Scientist: The target is a DUF1850 domain-containing protein from Oceanibaculum nanhaiense, possibly just one domain of it: EGRAEISRFGTTGRAASAALFLLLLAGCAGTQDGNACIPRIGIYGHPDGTTLAAVETAPGGTFALYYIHSVALTPVVSRYRLEEDRIVQTAEEFDQHGFGLPYGADRPGERFELRDGRFLLHMHRAVGPLYVRVGAAYGNRLEAAGSLDLTQWGARRLELVPLPCG

The starting design is a 75-residue minibinder: SEREELRRYIREKKRFFREQMARAEEMLRQGKPPVDGQNVPAEDPEDEAEALLQQMEEDRRKHEKEIRRLERRLR

How does it sit?

Colleague: Every structure and outcome here is computed, with no binding measured experimentally. The binder's two helices gather around the target's loop residue Phe99, using Met21, Ala24, Leu52, Gln55, Met56 and Asp59. The binder loop between them runs past target Ser70, Tyr131 and Arg133, while binder Glu48 forms salt bridges with target Arg133 and Arg157.

Scientist: What do the binder mutations p.Gln38Met and p.Val40Ala do?

Colleague: Both loop residues graze target Tyr131, and Gln38 also brushes Tyr67, Ser78 and Leu130. Predicted binding is about unchanged, so neither is kept. Ala40 rests on target Tyr131, while Met38 hardly reaches Gly100.

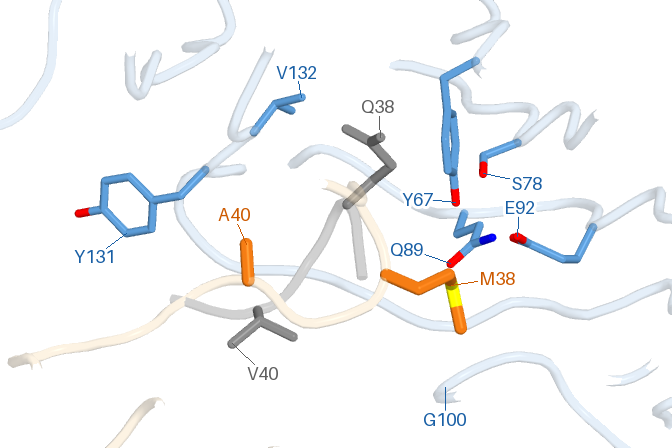
Mutations p.Gln38Met and p.Val40Ala near target Tyr67, Gly100 and Tyr131, with old side chains gray, new ones orange and target residues blue. Only one of the repeated predictions is pictured each time, with dashes for its possible hydrogen bonds; only those that persist from model to model count as bonds in the text.

Scientist: And p.Arg23Trp with p.Leu52Ile?

Colleague: Arg23, in the first helix, hydrogen-bonds to the target's Val71 backbone and touches Leu73; Leu52, in the second, lies against target Phe99. The calculation disfavors this variant and finds no reliable placement. Losing arginine's hydrogen bond could matter, but so could isoleucine's different branching.

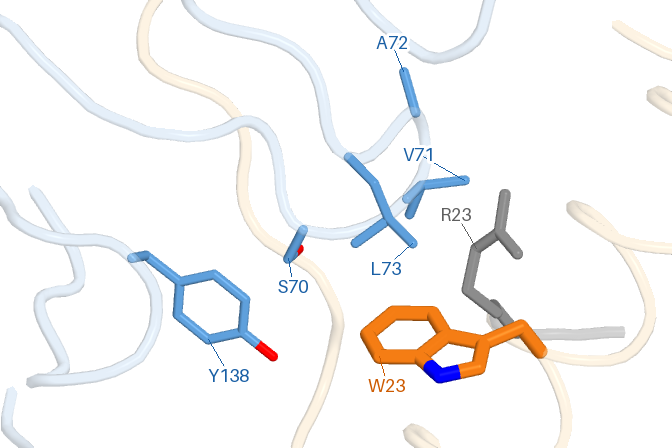
Mutation p.Arg23Trp, overlaid on the earlier pose, beside target Val71 and Leu73.

Scientist: What about p.Phe16Leu and p.Ala42Arg?

Colleague: Phe16, in the first helix, contacts target Ala72 and Gln96, and the loop's Ala42 skims Arg157. The modelled interaction holds level. The smaller Leu16 retains only a faint contact with target Gln96, while Arg42 touches Tyr131 and bonds through its backbone to His46 and Arg157. These changes may cancel.

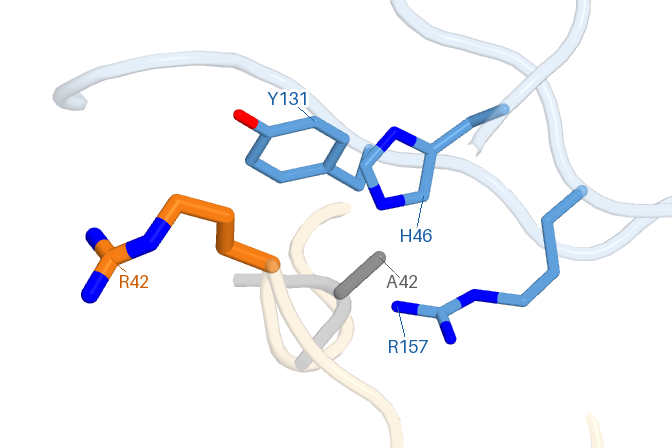
Mutation p.Ala42Arg with target His46, Tyr131 and Arg157.

Scientist: Suppose we take p.Gln38Lys and p.Lys62Asp?

Colleague: Gln38 is only loosely engaged, and Lys62, in the second helix, leans on target Tyr103. There is no clear predicted change. Lys38 forms a salt bridge with target Glu92, and Asp62 still meets Tyr103, so an added charge pair need not bring a net benefit.

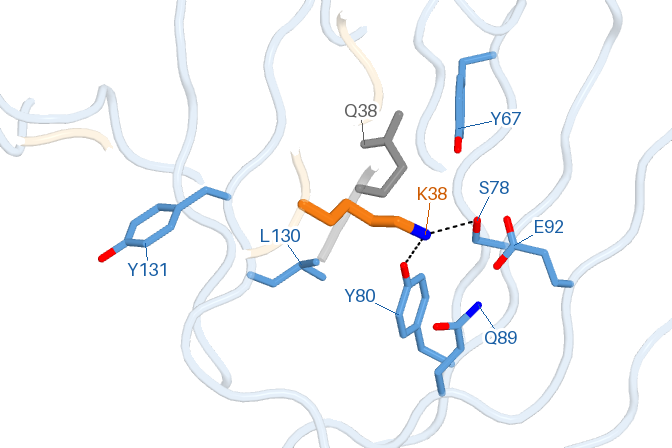
Mutation p.Gln38Lys with target Tyr80, Glu92 and Tyr131.

Scientist: How about p.Phe16Tyr with p.Arg23Asp?

Colleague: These alter the ring against target Ala72 and Gln96 and the arginine bonded to Val71. The variant is predicted to impair binding, and its pose is uncertain. Aspartate cannot donate arginine's hydrogen bond, a plausible cause shared with Trp23, though tyrosine's hydroxyl might also interfere.

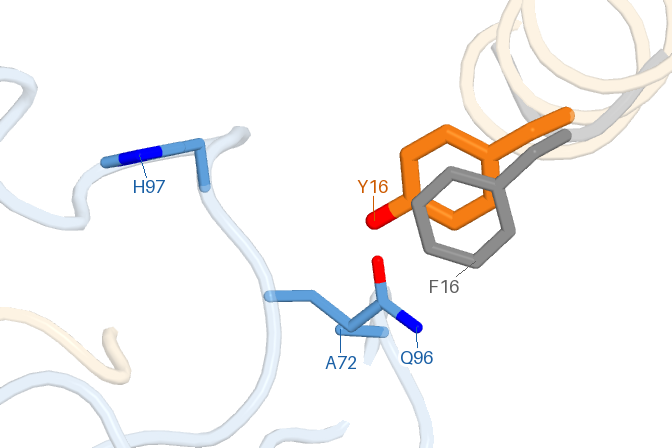
Mutation p.Phe16Tyr, overlaid on the earlier pose, near target Ala72 and Gln96.

Scientist: And p.Gln38Phe with p.Asn39His?

Colleague: Both loop residues lightly touch target Leu130 and Tyr131, with Asn39 also near Val127. The calculation is indifferent. Phe38 settles against target Gly100, and His39 stays as peripheral as asparagine. Position 38 seems to tolerate varied chemistry.

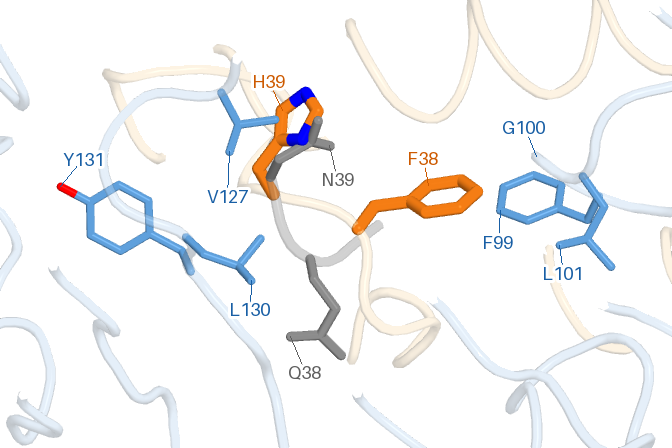
Mutations p.Gln38Phe and p.Asn39His near target Gly100, Val127 and Tyr131, with the old binder overlaid on the new pose.

Scientist: What happens with p.Glu43Phe and p.Gln55Asn?

Colleague: The loop's Glu43 grazes target Arg157, and the second helix's Gln55 contacts Phe99. This is a predicted loss, without a dependable pose. Asparagine may be too short to reach target Phe99, or the new ring may disturb the binder loop.

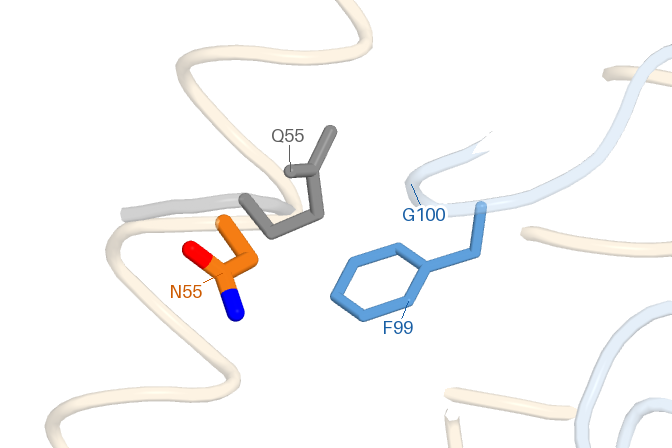
Mutation p.Gln55Asn beside target Phe99 and Gly100.

Scientist: What of p.Gln20Leu and p.Glu66Phe?

Colleague: Gln20, in the first helix, touches target Val71; Glu66, in the second, has no stable partner. The modelled interaction gets stronger, making this the best design so far. Leu20 contacts target Val71, Ala72 and Phe99, a nonpolar patch that probably suits leucine better than an amide. Phe66 has no consistent contact in this model, but its contribution cannot be excluded.

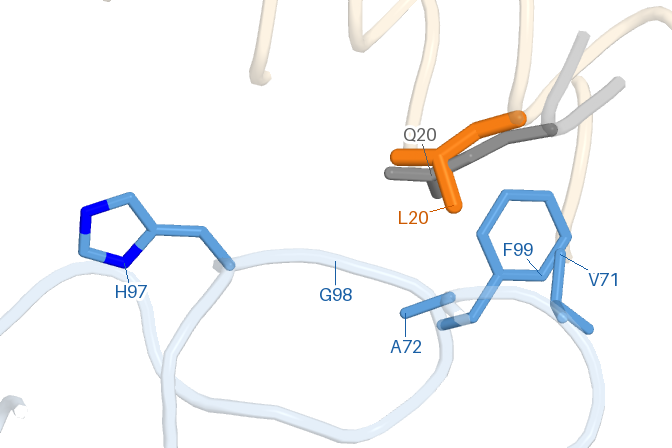
Mutation p.Gln20Leu among target Val71, Ala72 and Phe99.

Scientist: On that background, p.Met27Leu and p.Asp59Tyr?

Colleague: Met27, in the first helix, rests on target Ser70 and Val71. Asp59 touches target Gly98 and Phe99, hydrogen-bonding to the latter's backbone. The calculation disfavors the pair and cannot place the binder reliably. Tyrosine may crowd that target loop, or leucine may lack methionine's reach.

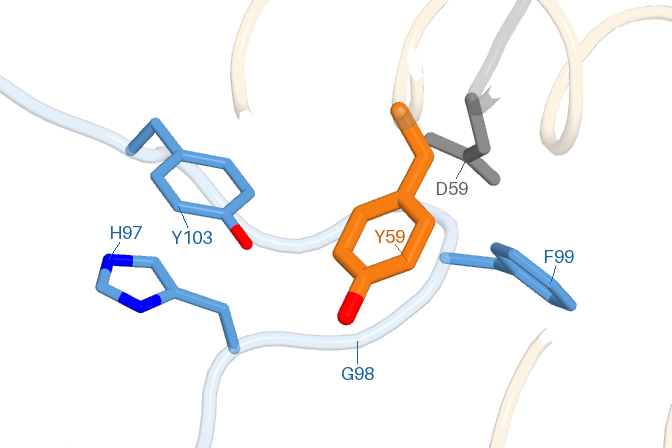
Mutation p.Asp59Tyr near target Gly98, Phe99 and Tyr103.

Scientist: And p.Val35Gln with p.Lys62Tyr?

Colleague: The loop's Val35 nestles among target Ser70, Arg133, Val134 and Tyr138, while Lys62 meets Tyr103. The modelled interaction weakens. Tyr62 still touches target Tyr103. Gln35 keeps the backbone bond to target Ser70 but packs only against Tyr138, suggesting that compact, nonpolar valine fits better.

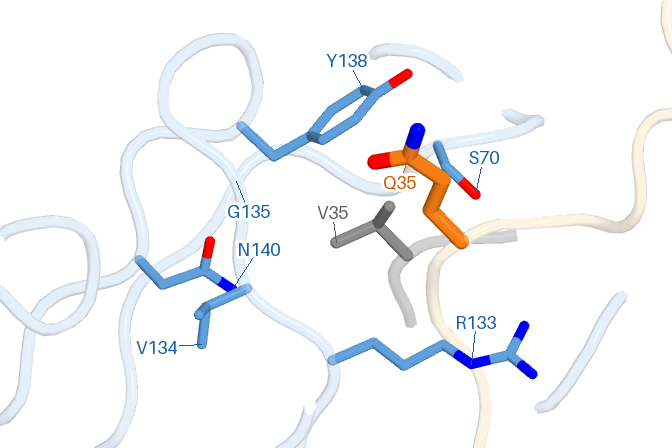
Mutation p.Val35Gln among target Ser70, Arg133, Val134 and Tyr138.

Scientist: What do p.Pro33Val and p.Leu52Phe do?

Colleague: Pro33, in the loop, lies against target Arg133, and Leu52 against Phe99. The pair is predicted to improve binding and joins the best design so far. Phe52 meets target Phe99, Val33 only brushes Arg133, and binder Asn39 gains a hydrogen bond to the target's Tyr131 backbone. Aromatic packing may help, as may freeing the loop from proline.

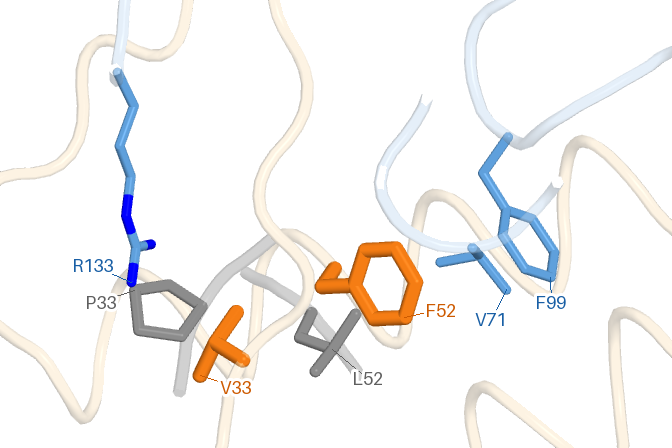
Mutations p.Leu52Phe and p.Pro33Val with target Val71, Phe99 and Arg133.

Scientist: How do p.Pro34Ser and p.Val40Tyr fare?

Colleague: Pro34 sits on target Val71, and Val40's backbone bonds to Arg157. The result is a predicted loss. Ser34 contacts target Arg133 instead, and Tyr40 loses the bond, only skimming Tyr131 and Arg157. Either substitution could unsettle the loop.

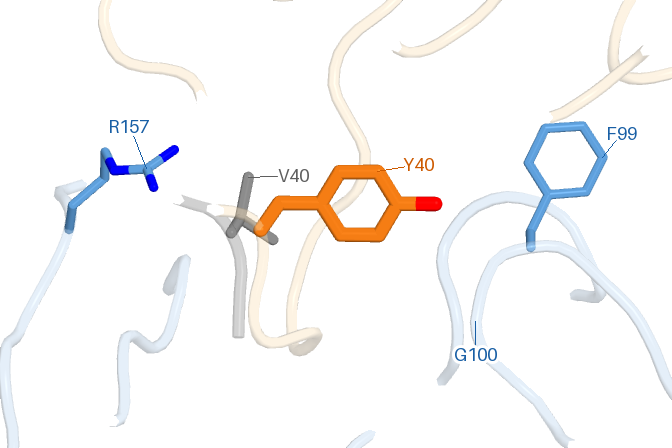
Mutation p.Val40Tyr with target Phe99, Gly100 and Arg157.

Scientist: And p.Gln38Asn with p.Glu43Leu?

Colleague: Gln38 now grazes target Tyr67, Tyr131 and Val132, and Glu43 still brushes Arg157. Predicted binding stays much the same, so neither carries forward. Asn38 hydrogen-bonds to target Tyr80, and Leu43 finds no stable partner. The new bond may be offset by losses at binder Asn39 and Glu48.

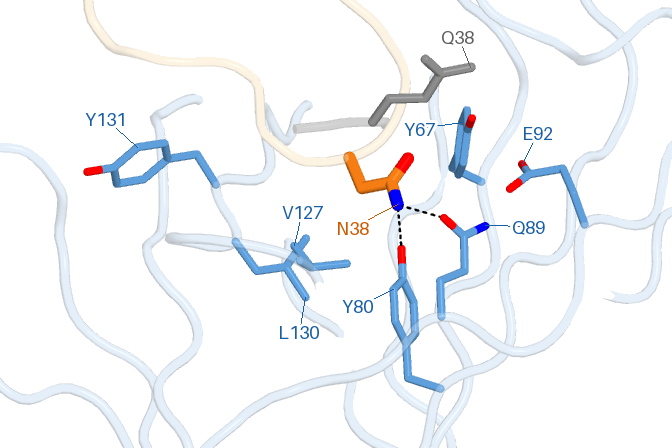
Mutation p.Gln38Asn near target Tyr67, Tyr80 and Tyr131.

Scientist: What about p.Gly37Val and p.Ala42Ile?

Colleague: The loop's Gly37 scarcely touches target Tyr67, and Ala42's backbone bonds to Arg157. The calculation favors this variant, which becomes the best design so far. Val37 packs against target Tyr67 and Val132; Ile42 rests on Arg157 and bonds through its backbone to His46. Binder Val35 and Asp36 also gain backbone bonds to target Arg133. The branched side chains may fill space and steady the loop against the target's strand.

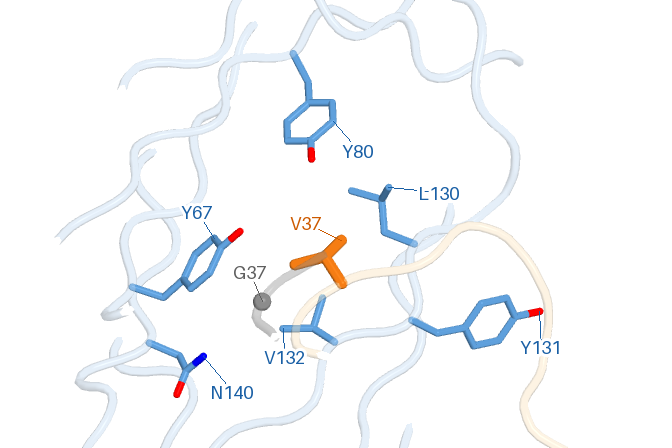
Mutation p.Gly37Val beside target Tyr67, Tyr131 and Val132.

Scientist: And p.Asp59Glu with p.Glu64Arg?

Colleague: Asp59 touches target Phe99 and now bonds to Gly100's backbone; Glu64, on the same helix, has no stable partner. The modelled interaction gets much weaker. Glu59 contacts target Gly98 and Phe99, bonding to the latter's backbone, while Arg64 stays unengaged. Binder Leu20 loses target Gly98, and binder Val35 its bond to Arg133. Glutamate's extra length may shift the fit, but the contacts do not explain so large a drop.

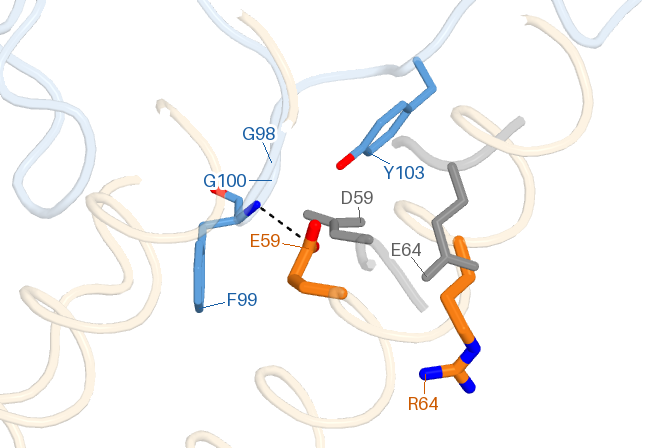
Mutations p.Asp59Glu and p.Glu64Arg, with target Gly98, Phe99 and Gly100.

Scientist: What do p.Pro41Lys and p.Glu43Asp give?

Colleague: The loop's Pro41 lies on target Tyr131, and Glu43 now lacks a consistent contact. The prediction is essentially unchanged, so neither is kept. Lys41 touches target His46 and Tyr131, and Asp43 hydrogen-bonds to His46. Binder Ile42 loses its contacts with target His46 and Arg157, so this looks like an even exchange.

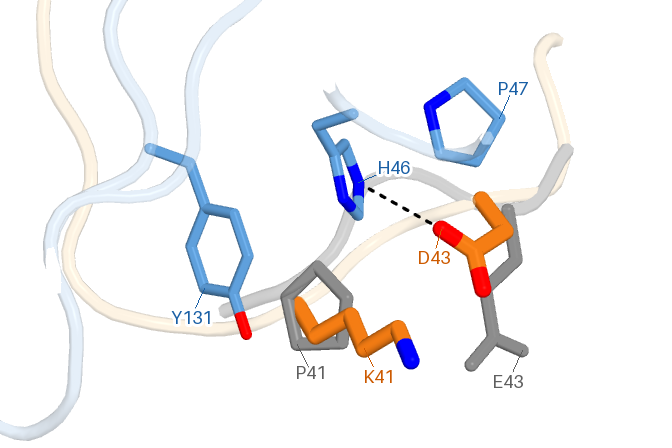
Mutations p.Pro41Lys and p.Glu43Asp near target His46 and Tyr131.

Scientist: Which design is best overall?

Colleague: The one carrying p.Gln20Leu, p.Pro33Val, p.Gly37Val, p.Ala42Ile, p.Leu52Phe and p.Glu66Phe. It is predicted to bind far better than the start, with a confidently modelled interface: SEREELRRYIREKKRFFRELMARAEEMLRQGKVPVDVQNVPIEDPEDEAEAFLQQMEEDRRKHEKFIRRLERRLR

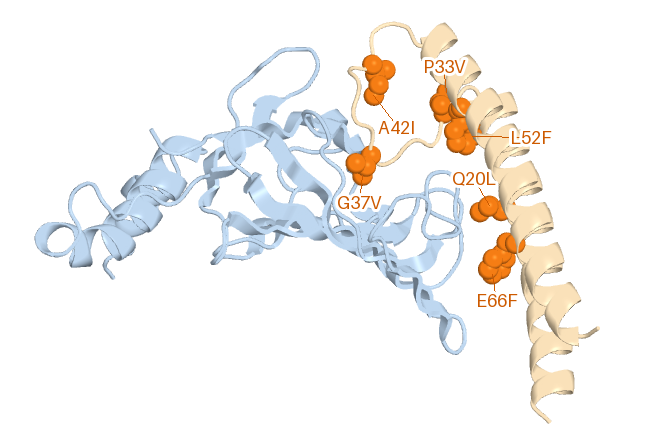
The final complex, with the target pale blue, the binder pale orange and side chains differing from the start as orange spheres.

Scientist: So what does this target want from a binder?

Colleague: The predictions favor a largely nonpolar collar around target Phe99: binder Leu20, Met21, Ala24, Phe52 and Met56, with a short Asp59 bonding to the neighboring target backbone. In the final model, binder Phe66 also reaches target His97, Tyr103 and Phe119.

They favor a binder loop whose backbone pairs with target Tyr131 and Arg133, with branched, nonpolar side chains at 35, 37 and 42. Binder Arg23 supplies a donor for the target's Val71 backbone, and Glu48 a negative charge for target Arg133 and Arg157. Binder position 38 is permissive, and new polar contacts there bring no clear predicted gain.

The calculation argues against replacing binder Arg23 or Pro34, enlarging Asp59, shortening Gln55 or making Val35 polar. Since every mutation comes paired with another, these preferences remain inferences.